The target is the addiction module toxin RelE from Desulfitobacteriaceae, or possibly one domain of it.

Target sequence: MRFYKGWNIIKIKYKNKKIQKQCTDYCLAKKDFGVQVAEKLFSLIEFINNACNLNDVAVIPTHHLHPLHGARNGEFSLDLGRRLGWRLIVIPLNDEGNKWDTNDISIIYKSTSVILVLEVSNHYE

Starting minibinder sequence: TYEALRRMLARASRAHRELHRELKAAYQSPRPNPRRIRRLERLLFDSGFLMFELRFEIEKIENQ

Modelled complex:
């Protein structure tokens, strides 16, 4: 059977079952985050599922895809509504399933084929 | 039906990629039009949510 996710260039993995359910069960997402954030989250997930690479995500300013720094080096943030204050935190993975060794954004965005979703958070600092 | 849902998802996926391409071009225009950009962003958002809804129904059938 052909999976529709098999047509995506970016595969999405989840850190744990809690975040996986939050990103795949719309009723749970509405309960945990409210309807507006849940709609943004699920639309963003489908955007990522339909993107060729992370450059496709990054070129749309409302996503606000950007690296985090310091203790969160290797983690990236995506906005789930500018006024809502919610963010999706992900780790782009290299071909070996690890964080990239480089901090070169161009390489990471062009070459990432798997992202690890860590959390949906309203704590952006 | 399952086959109908799959055809609808494939069509929605192509429409979504087209909207993304239009939005990218609108941002890269030498004279970006904010009203057109906002409209494209809304259409892209709605298209993404439609794809989620279709995928959800398809996966329900597949997991029976």
């Amino acid at each position: 059977m052909r999976f529709y996710k098999g047509w995506n260039i970016i595969k999405i993995k989840y850190k744990n079952k809690k975040i996986q359910k939050q990103c795949t069960d719309y009723c749970l997402a509405k309960k945990d985050f409210g309807v507006q954030v849940a709609e943004k989250l699920f639309s963003l997930i489908e955007f990522i599922n339909n993107a060729c690479n992370l450059n496709d995500v990054a070129v749309i300013p409302t996503h606000h895809l950007h690296p985090l720094h310091g203790a969160r080096n290797g983690e990236f943030s995506l906005d789930l509504g500018r006024r809502l204050g919610w963010r999706l935190i992900v780790i782009p993975l290299n071909d070996e399933g690890n964080k990239w060794d480089t901090n070169d954004i161009s390489i990471i965005y062009k070459s990432t084929s798997v992202i690890l979703v860590l959390e949906v958070s309203n704590h952006y600092e | 039906t399952y086959e109908a849902l799959r055809r609808m998802l494939a069509r929605a996926s192509r429409a979504h990629r087209e909207l993304h391409r239009e939005l990218k071009a609108a941002y890269q225009s030498p004279r970006p039009n904010p009203r057109r950009i906002r409209r494209l962003e809304r259409l892209l958002f709605d298209s993404g949510f439609l794809m989620f809804e279709l995928r959800f129904e398809i996966e329900k059938i597949e997991n029976q």

All structures and binding effects described here came from computation rather than measurement.

The first step introduced p.Phe45His into the binder's second helix, where Phe45 lay against target Glu39, Lys40 and Ser43 and made a backbone hydrogen bond with Ser43. The predicted effect was positive. His45 kept all these contacts, and its smaller, polar ring probably suited the charged and hydroxyl-bearing surface better. This variant became the template, the best design so far, on which further substitutions were made and judged.

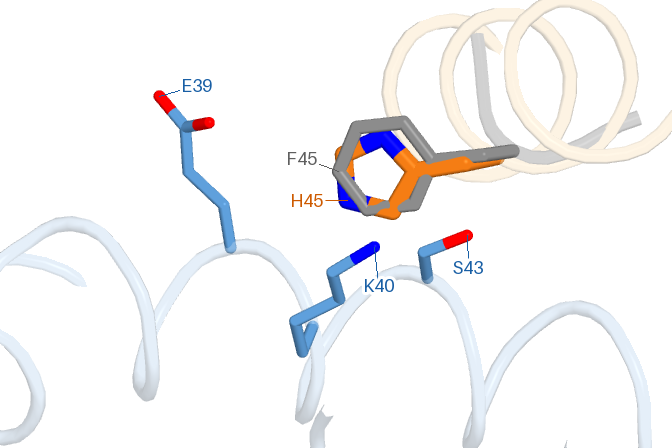
The p.Phe45His site with target Glu39, Lys40 and Ser43, showing the old side chain in gray, the new one in orange and target residues in blue. Here and below, any dashes link polar atoms that lie close in one sampled model; the description keeps to bonds found in a majority of the models.

Next, p.Ala10His altered a first-helix residue that had no steady contact with the target. Predicted binding was essentially unchanged, and the template stayed as it was. His10 found no lasting partner either, and the loss of a hydrogen bond elsewhere, between binder Glu41 and target Thr62, carried no evident cost.

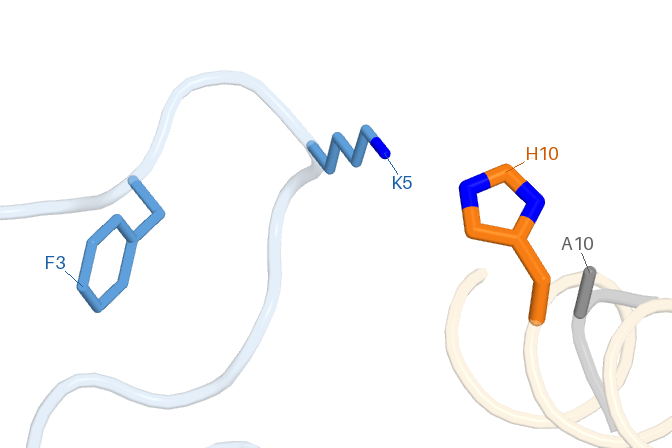
The p.Ala10His site with target Phe3 and Lys5.

Further along the first helix, p.Leu23Gln replaced a leucine that rested on target Ile60. The calculation strongly disfavored it. The variant could not be placed reliably on the target, plausibly because a polar amide was a poor replacement for leucine's branched hydrocarbon against isoleucine.

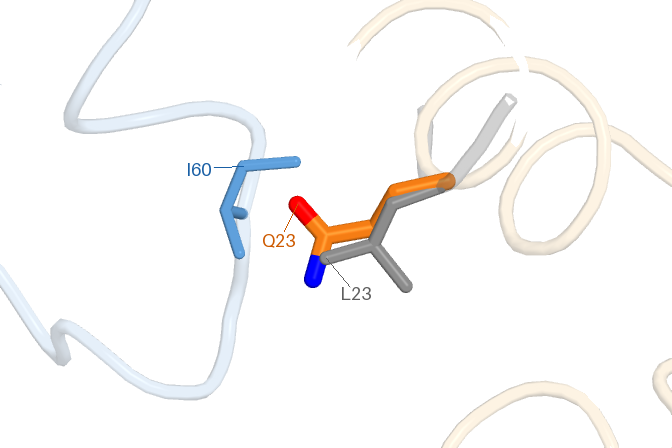
The p.Leu23Gln variant superimposed on the template's pose, with target Ile60.

The substitution p.Leu44Ile changed a second-helix residue in contact with target Phe47. It was expected to reduce affinity and was set aside. Ile44 still touched Phe47, but binder His16 lost its hydrogen bond to target Asn50, while binder His20 gave up its contacts with target Asp56 and gained one with Asn50. Moving the branch closer to the backbone may have disturbed the fit of these first-helix residues.

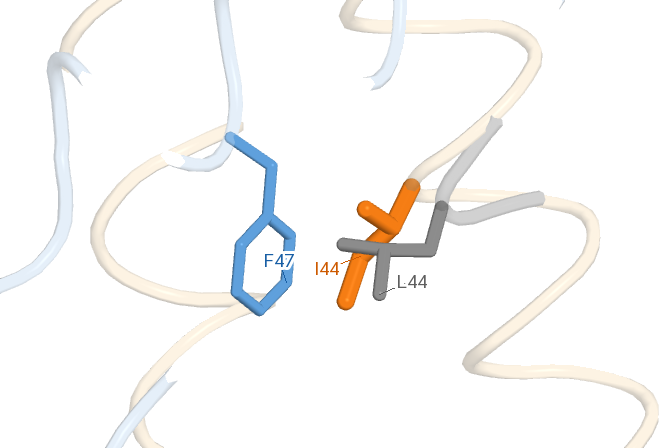
The p.Leu44Ile site with target Phe47.

Near the binder's amino terminus, p.Arg6Leu exchanged an arginine that had no consistent target partner. The predicted effect was neutral, so the template was retained. Leu6 also stayed out of steady contact, which probably explained why removing a charge mattered so little.

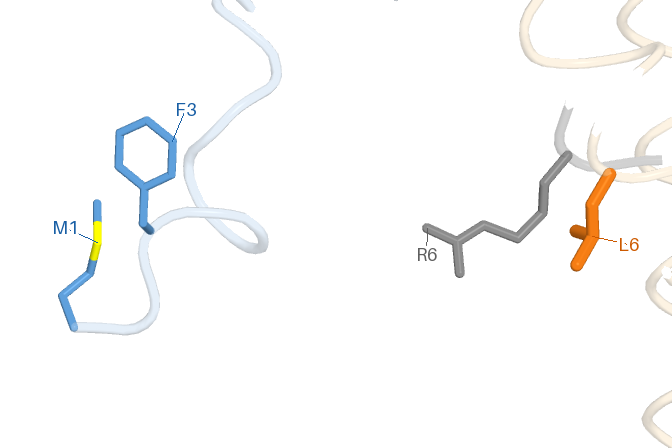
The p.Arg6Leu site with target Met1 and Phe3.

Another arginine, this one in the second helix and salt-bridged to target Glu46, was replaced in p.Arg55Gln. The modelled interface deteriorated sharply, and no dependable binding arrangement emerged. Glutamine is shorter and uncharged, so the likely cause was the loss of the ion pair.

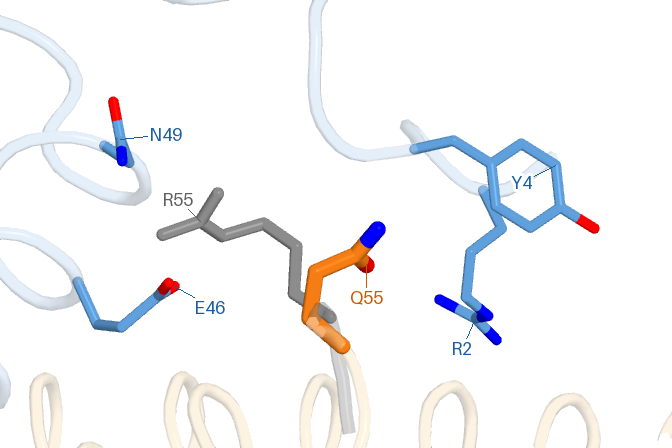
The p.Arg55Gln site with target Arg2, Tyr4, Glu46 and Asn49.

About one helical turn away, p.Phe52Leu replaced a ring that nestled against target Tyr26, Phe42 and Glu46. A large reduction in affinity was expected. The variant's position on the target was uncertain, suggesting that leucine, though hydrophobic, lacked the breadth to cover the two target rings.

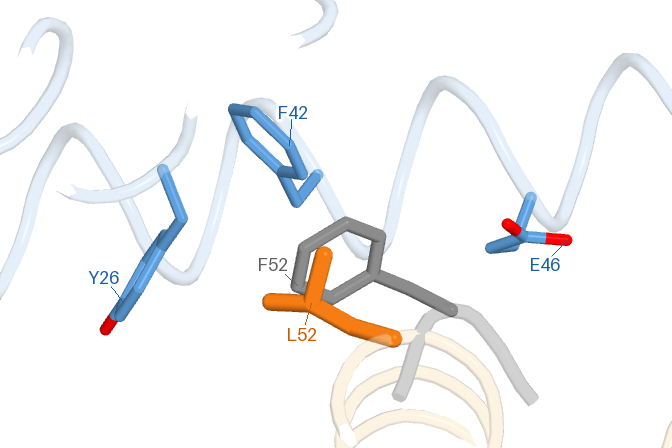
The p.Phe52Leu site with target Tyr26, Phe42 and Glu46.

The following step, p.Phe52Met, put a flexible side chain in place of the same ring beside target Tyr26, Phe42 and Glu46. This too was heavily disfavored by the calculation and yielded no trustworthy complex. Together, the two variants implied that the site needed a large, flat aromatic surface. The template kept Phe52.

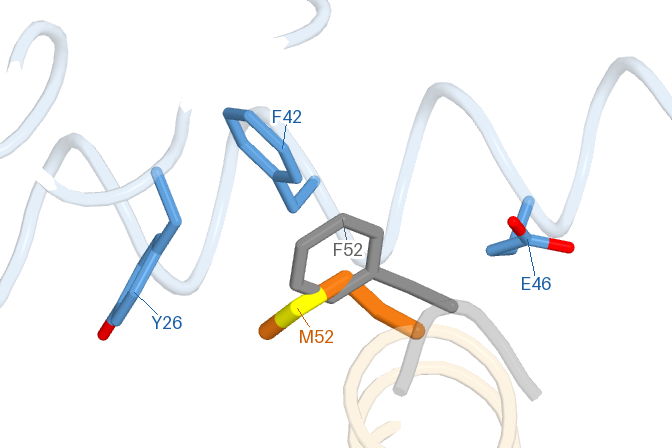
The p.Phe52Met site with target Tyr26, Phe42 and Glu46.

In the first helix, p.His16Gln changed a histidine that leaned on target Phe47 and hydrogen-bonded to target Asn50. The modelled interface improved greatly, and Gln16 joined His45 in the template. Glutamine made the same contacts, so these alone did not explain the gain. Its flexible, uncharged side chain may have settled against Phe47 more easily than a rigid ring.

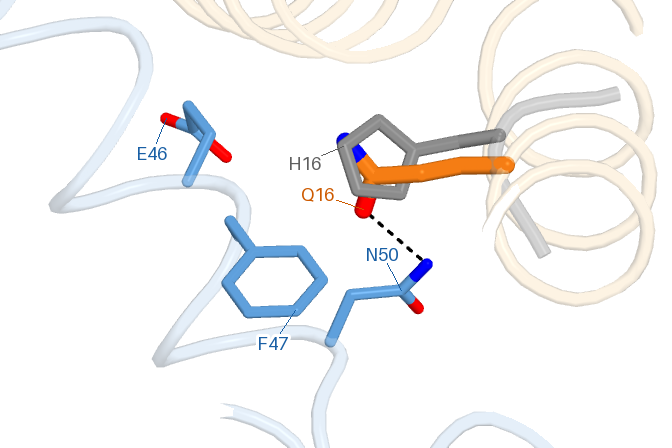
The p.His16Gln site with target Glu46, Phe47 and Asn50.

The adjacent substitution p.Arg17Lys replaced an arginine that touched target Asn50 and formed hydrogen bonds with it, including one to its backbone. Expected affinity hardly moved, and Arg17 remained in the template. Lys17 preserved the touch but not the hydrogen bonds, which apparently contributed little.

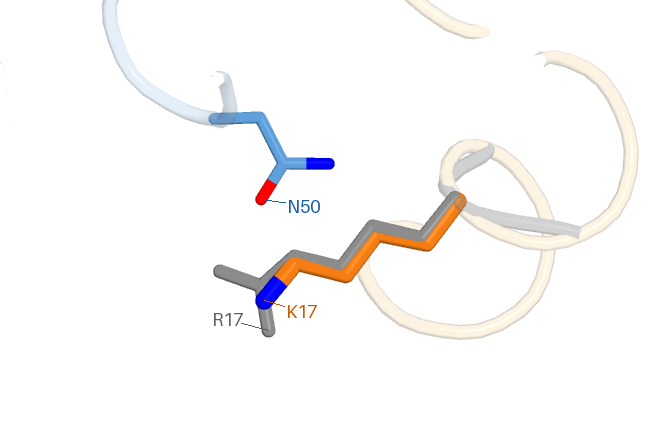
The p.Arg17Lys site with target Asn50.

With p.Gln16Asn, one methylene was removed from the binder side chain that lay on target Phe47 and hydrogen-bonded to Asn50. The predicted effect was strongly negative. Asn16 held the hydrogen bond but lost contact with Phe47, probably because its short, polar side chain offered the ring too little hydrocarbon surface.

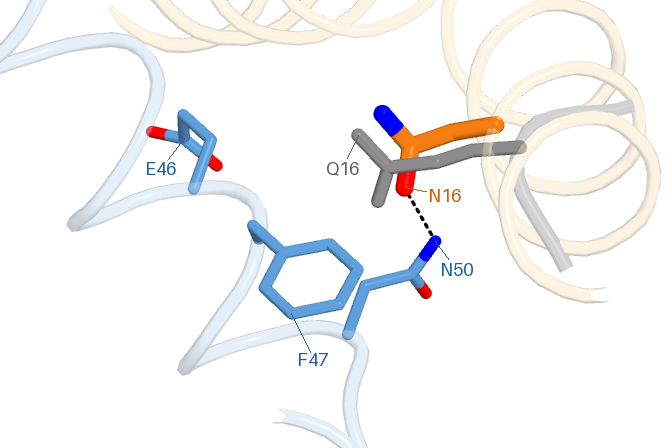
The p.Gln16Asn site with target Glu46, Phe47 and Asn50.

The substitution p.Phe52Leu was then made on the template containing Gln16, where Phe52 still contacted target Tyr26, Phe42 and Glu46. Once more it was expected to reduce affinity severely, and the binding geometry was left in doubt. The gain at position 16 evidently could not compensate for the missing ring.

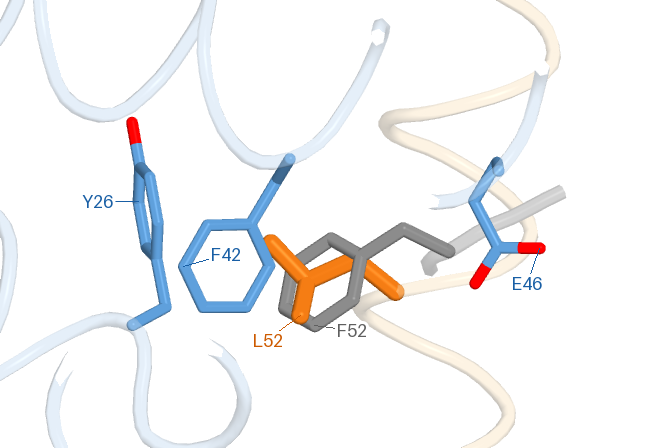
The p.Phe52Leu site in the Gln16 background, with target Tyr26, Phe42 and Glu46.

At binder position 23, p.Leu23Met exchanged the leucine lying on target Ile60 for another hydrophobic residue. The modelled interface deteriorated markedly. Met23 still reached Ile60, so no missing contact accounted for the result. Since glutamine and methionine are both more flexible than leucine, its compact, branched shape may have mattered here. Leu23 was kept.

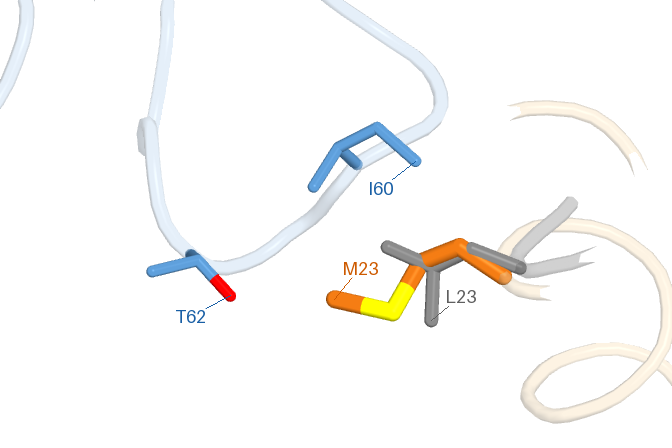
The p.Leu23Met site with target Ile60 and Thr62.

The next step, p.Gln16Leu, put a hydrocarbon in place of the amide side chain that touched target Phe47 and hydrogen-bonded to Asn50. It was expected to enhance affinity, and Leu16 entered the template. Leucine packed against both target residues without the hydrogen bond. Elsewhere, binder Ser13 and Arg17 each lost a hydrogen bond to Asn50, binder Leu44 parted from Phe47, and binder Arg38 came close to the similarly charged target Arg82. Nonpolar packing at position 16 presumably outweighed these changes, consistent with the poor result for asparagine, which is similar in size but polar.

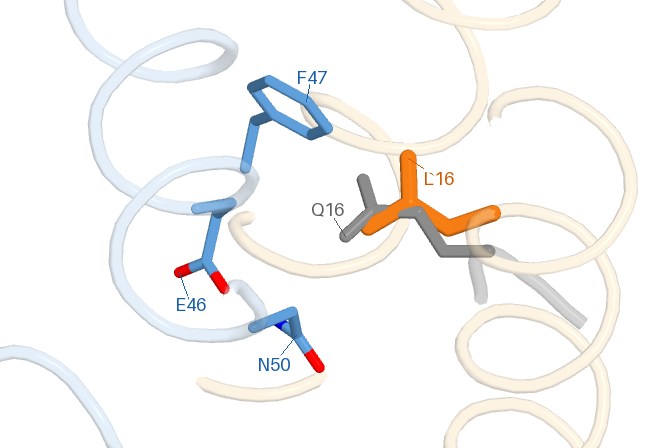
The p.Gln16Leu site with target Glu46, Phe47 and Asn50.

One turn along, p.His20Leu replaced a histidine that contacted target Phe47 and Asp56 and hydrogen-bonded to the Asp56 backbone. The calculation disfavored it by a wide margin. Leu20 touched Phe47, Asp56 and Ile60, and binder Leu44 regained Phe47, but the backbone hydrogen bond was gone. Binder Leu16 also lost Asn50, binder Glu41 lost its hydrogen bond to target Thr62, and binder Arg38 no longer lay near target Arg82. The histidine's directional bond may have held the helix in place in a way that packing could not.

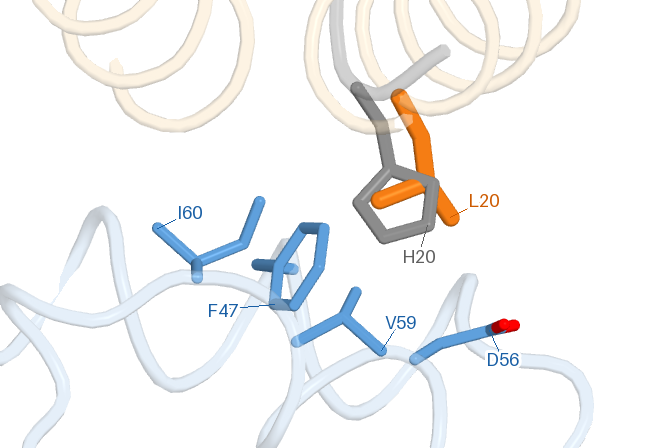
The p.His20Leu site with target Phe47, Asp56, Val59 and Ile60.

The substitution p.Leu16Arg placed a long, charged side chain where leucine had packed against target Phe47 and Asn50. Its predicted effect was strongly negative, and the template was kept. No convincing bound arrangement was found, perhaps because the bulky guanidinium group could not be accommodated or stripped of water at a site that suited smaller, uncharged residues.

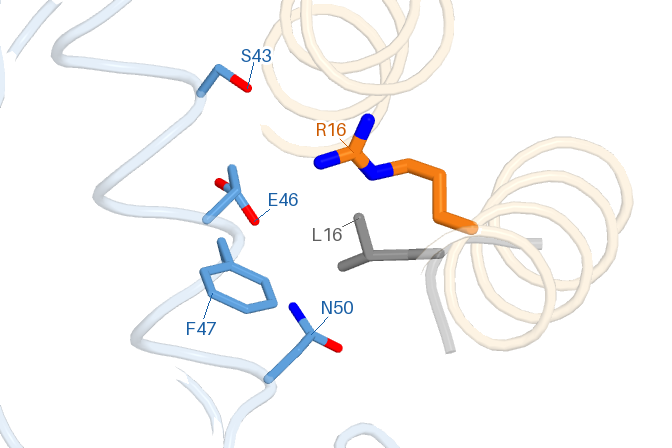
The p.Leu16Arg variant superimposed on the template's pose, with target Ser43, Glu46, Phe47 and Asn50.

The best design overall carried p.Phe45His and p.His16Leu, the latter reached by way of glutamine. Its interface was modelled with confidence, and it was predicted to bind far better than the starting design.

Final sequence: TYEALRRMLARASRALRELHRELKAAYQSPRPNPRRIRRLERLLHDSGFLMFELRFEIEKIENQ

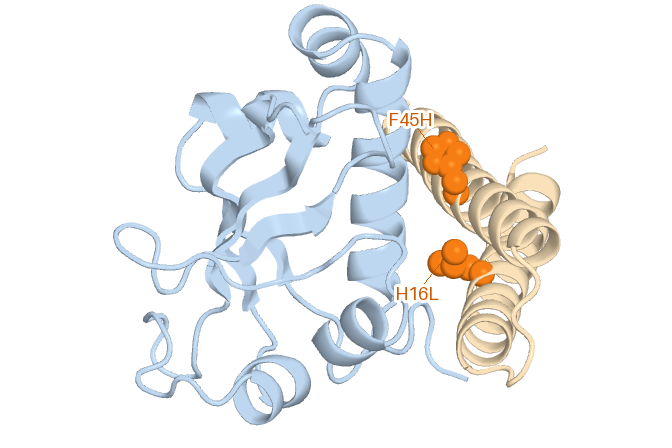
The whole final complex, with the target in pale blue, the binder in pale orange and the side chains that differ from the start as orange spheres.

On the binder's first helix, the predictions favored an uncharged residue at position 16 able to pack on target Phe47, with leucine the best of those tried. They also favored His20 for its hydrogen bond to the target Asp56 backbone and Leu23 against target Ile60. On the second helix, they favored aromatic Phe52 against target Tyr26 and Phe42, positively charged Arg55 opposite target Glu46, polar His45 beside target Glu39, Lys40 and Ser43, and leucine over isoleucine at position 44. Binder Leu9, Lys24, Tyr27, Glu41, Phe49 and Met51 also contacted the target in the final model but were never varied, while positions 6, 10 and 17 tolerated the one substitution each received. The changes to avoid, according to the calculations, were asparagine or arginine at 16, leucine at 20, glutamine or methionine at 23, a nonaromatic residue at 52 and loss of the charge at 55.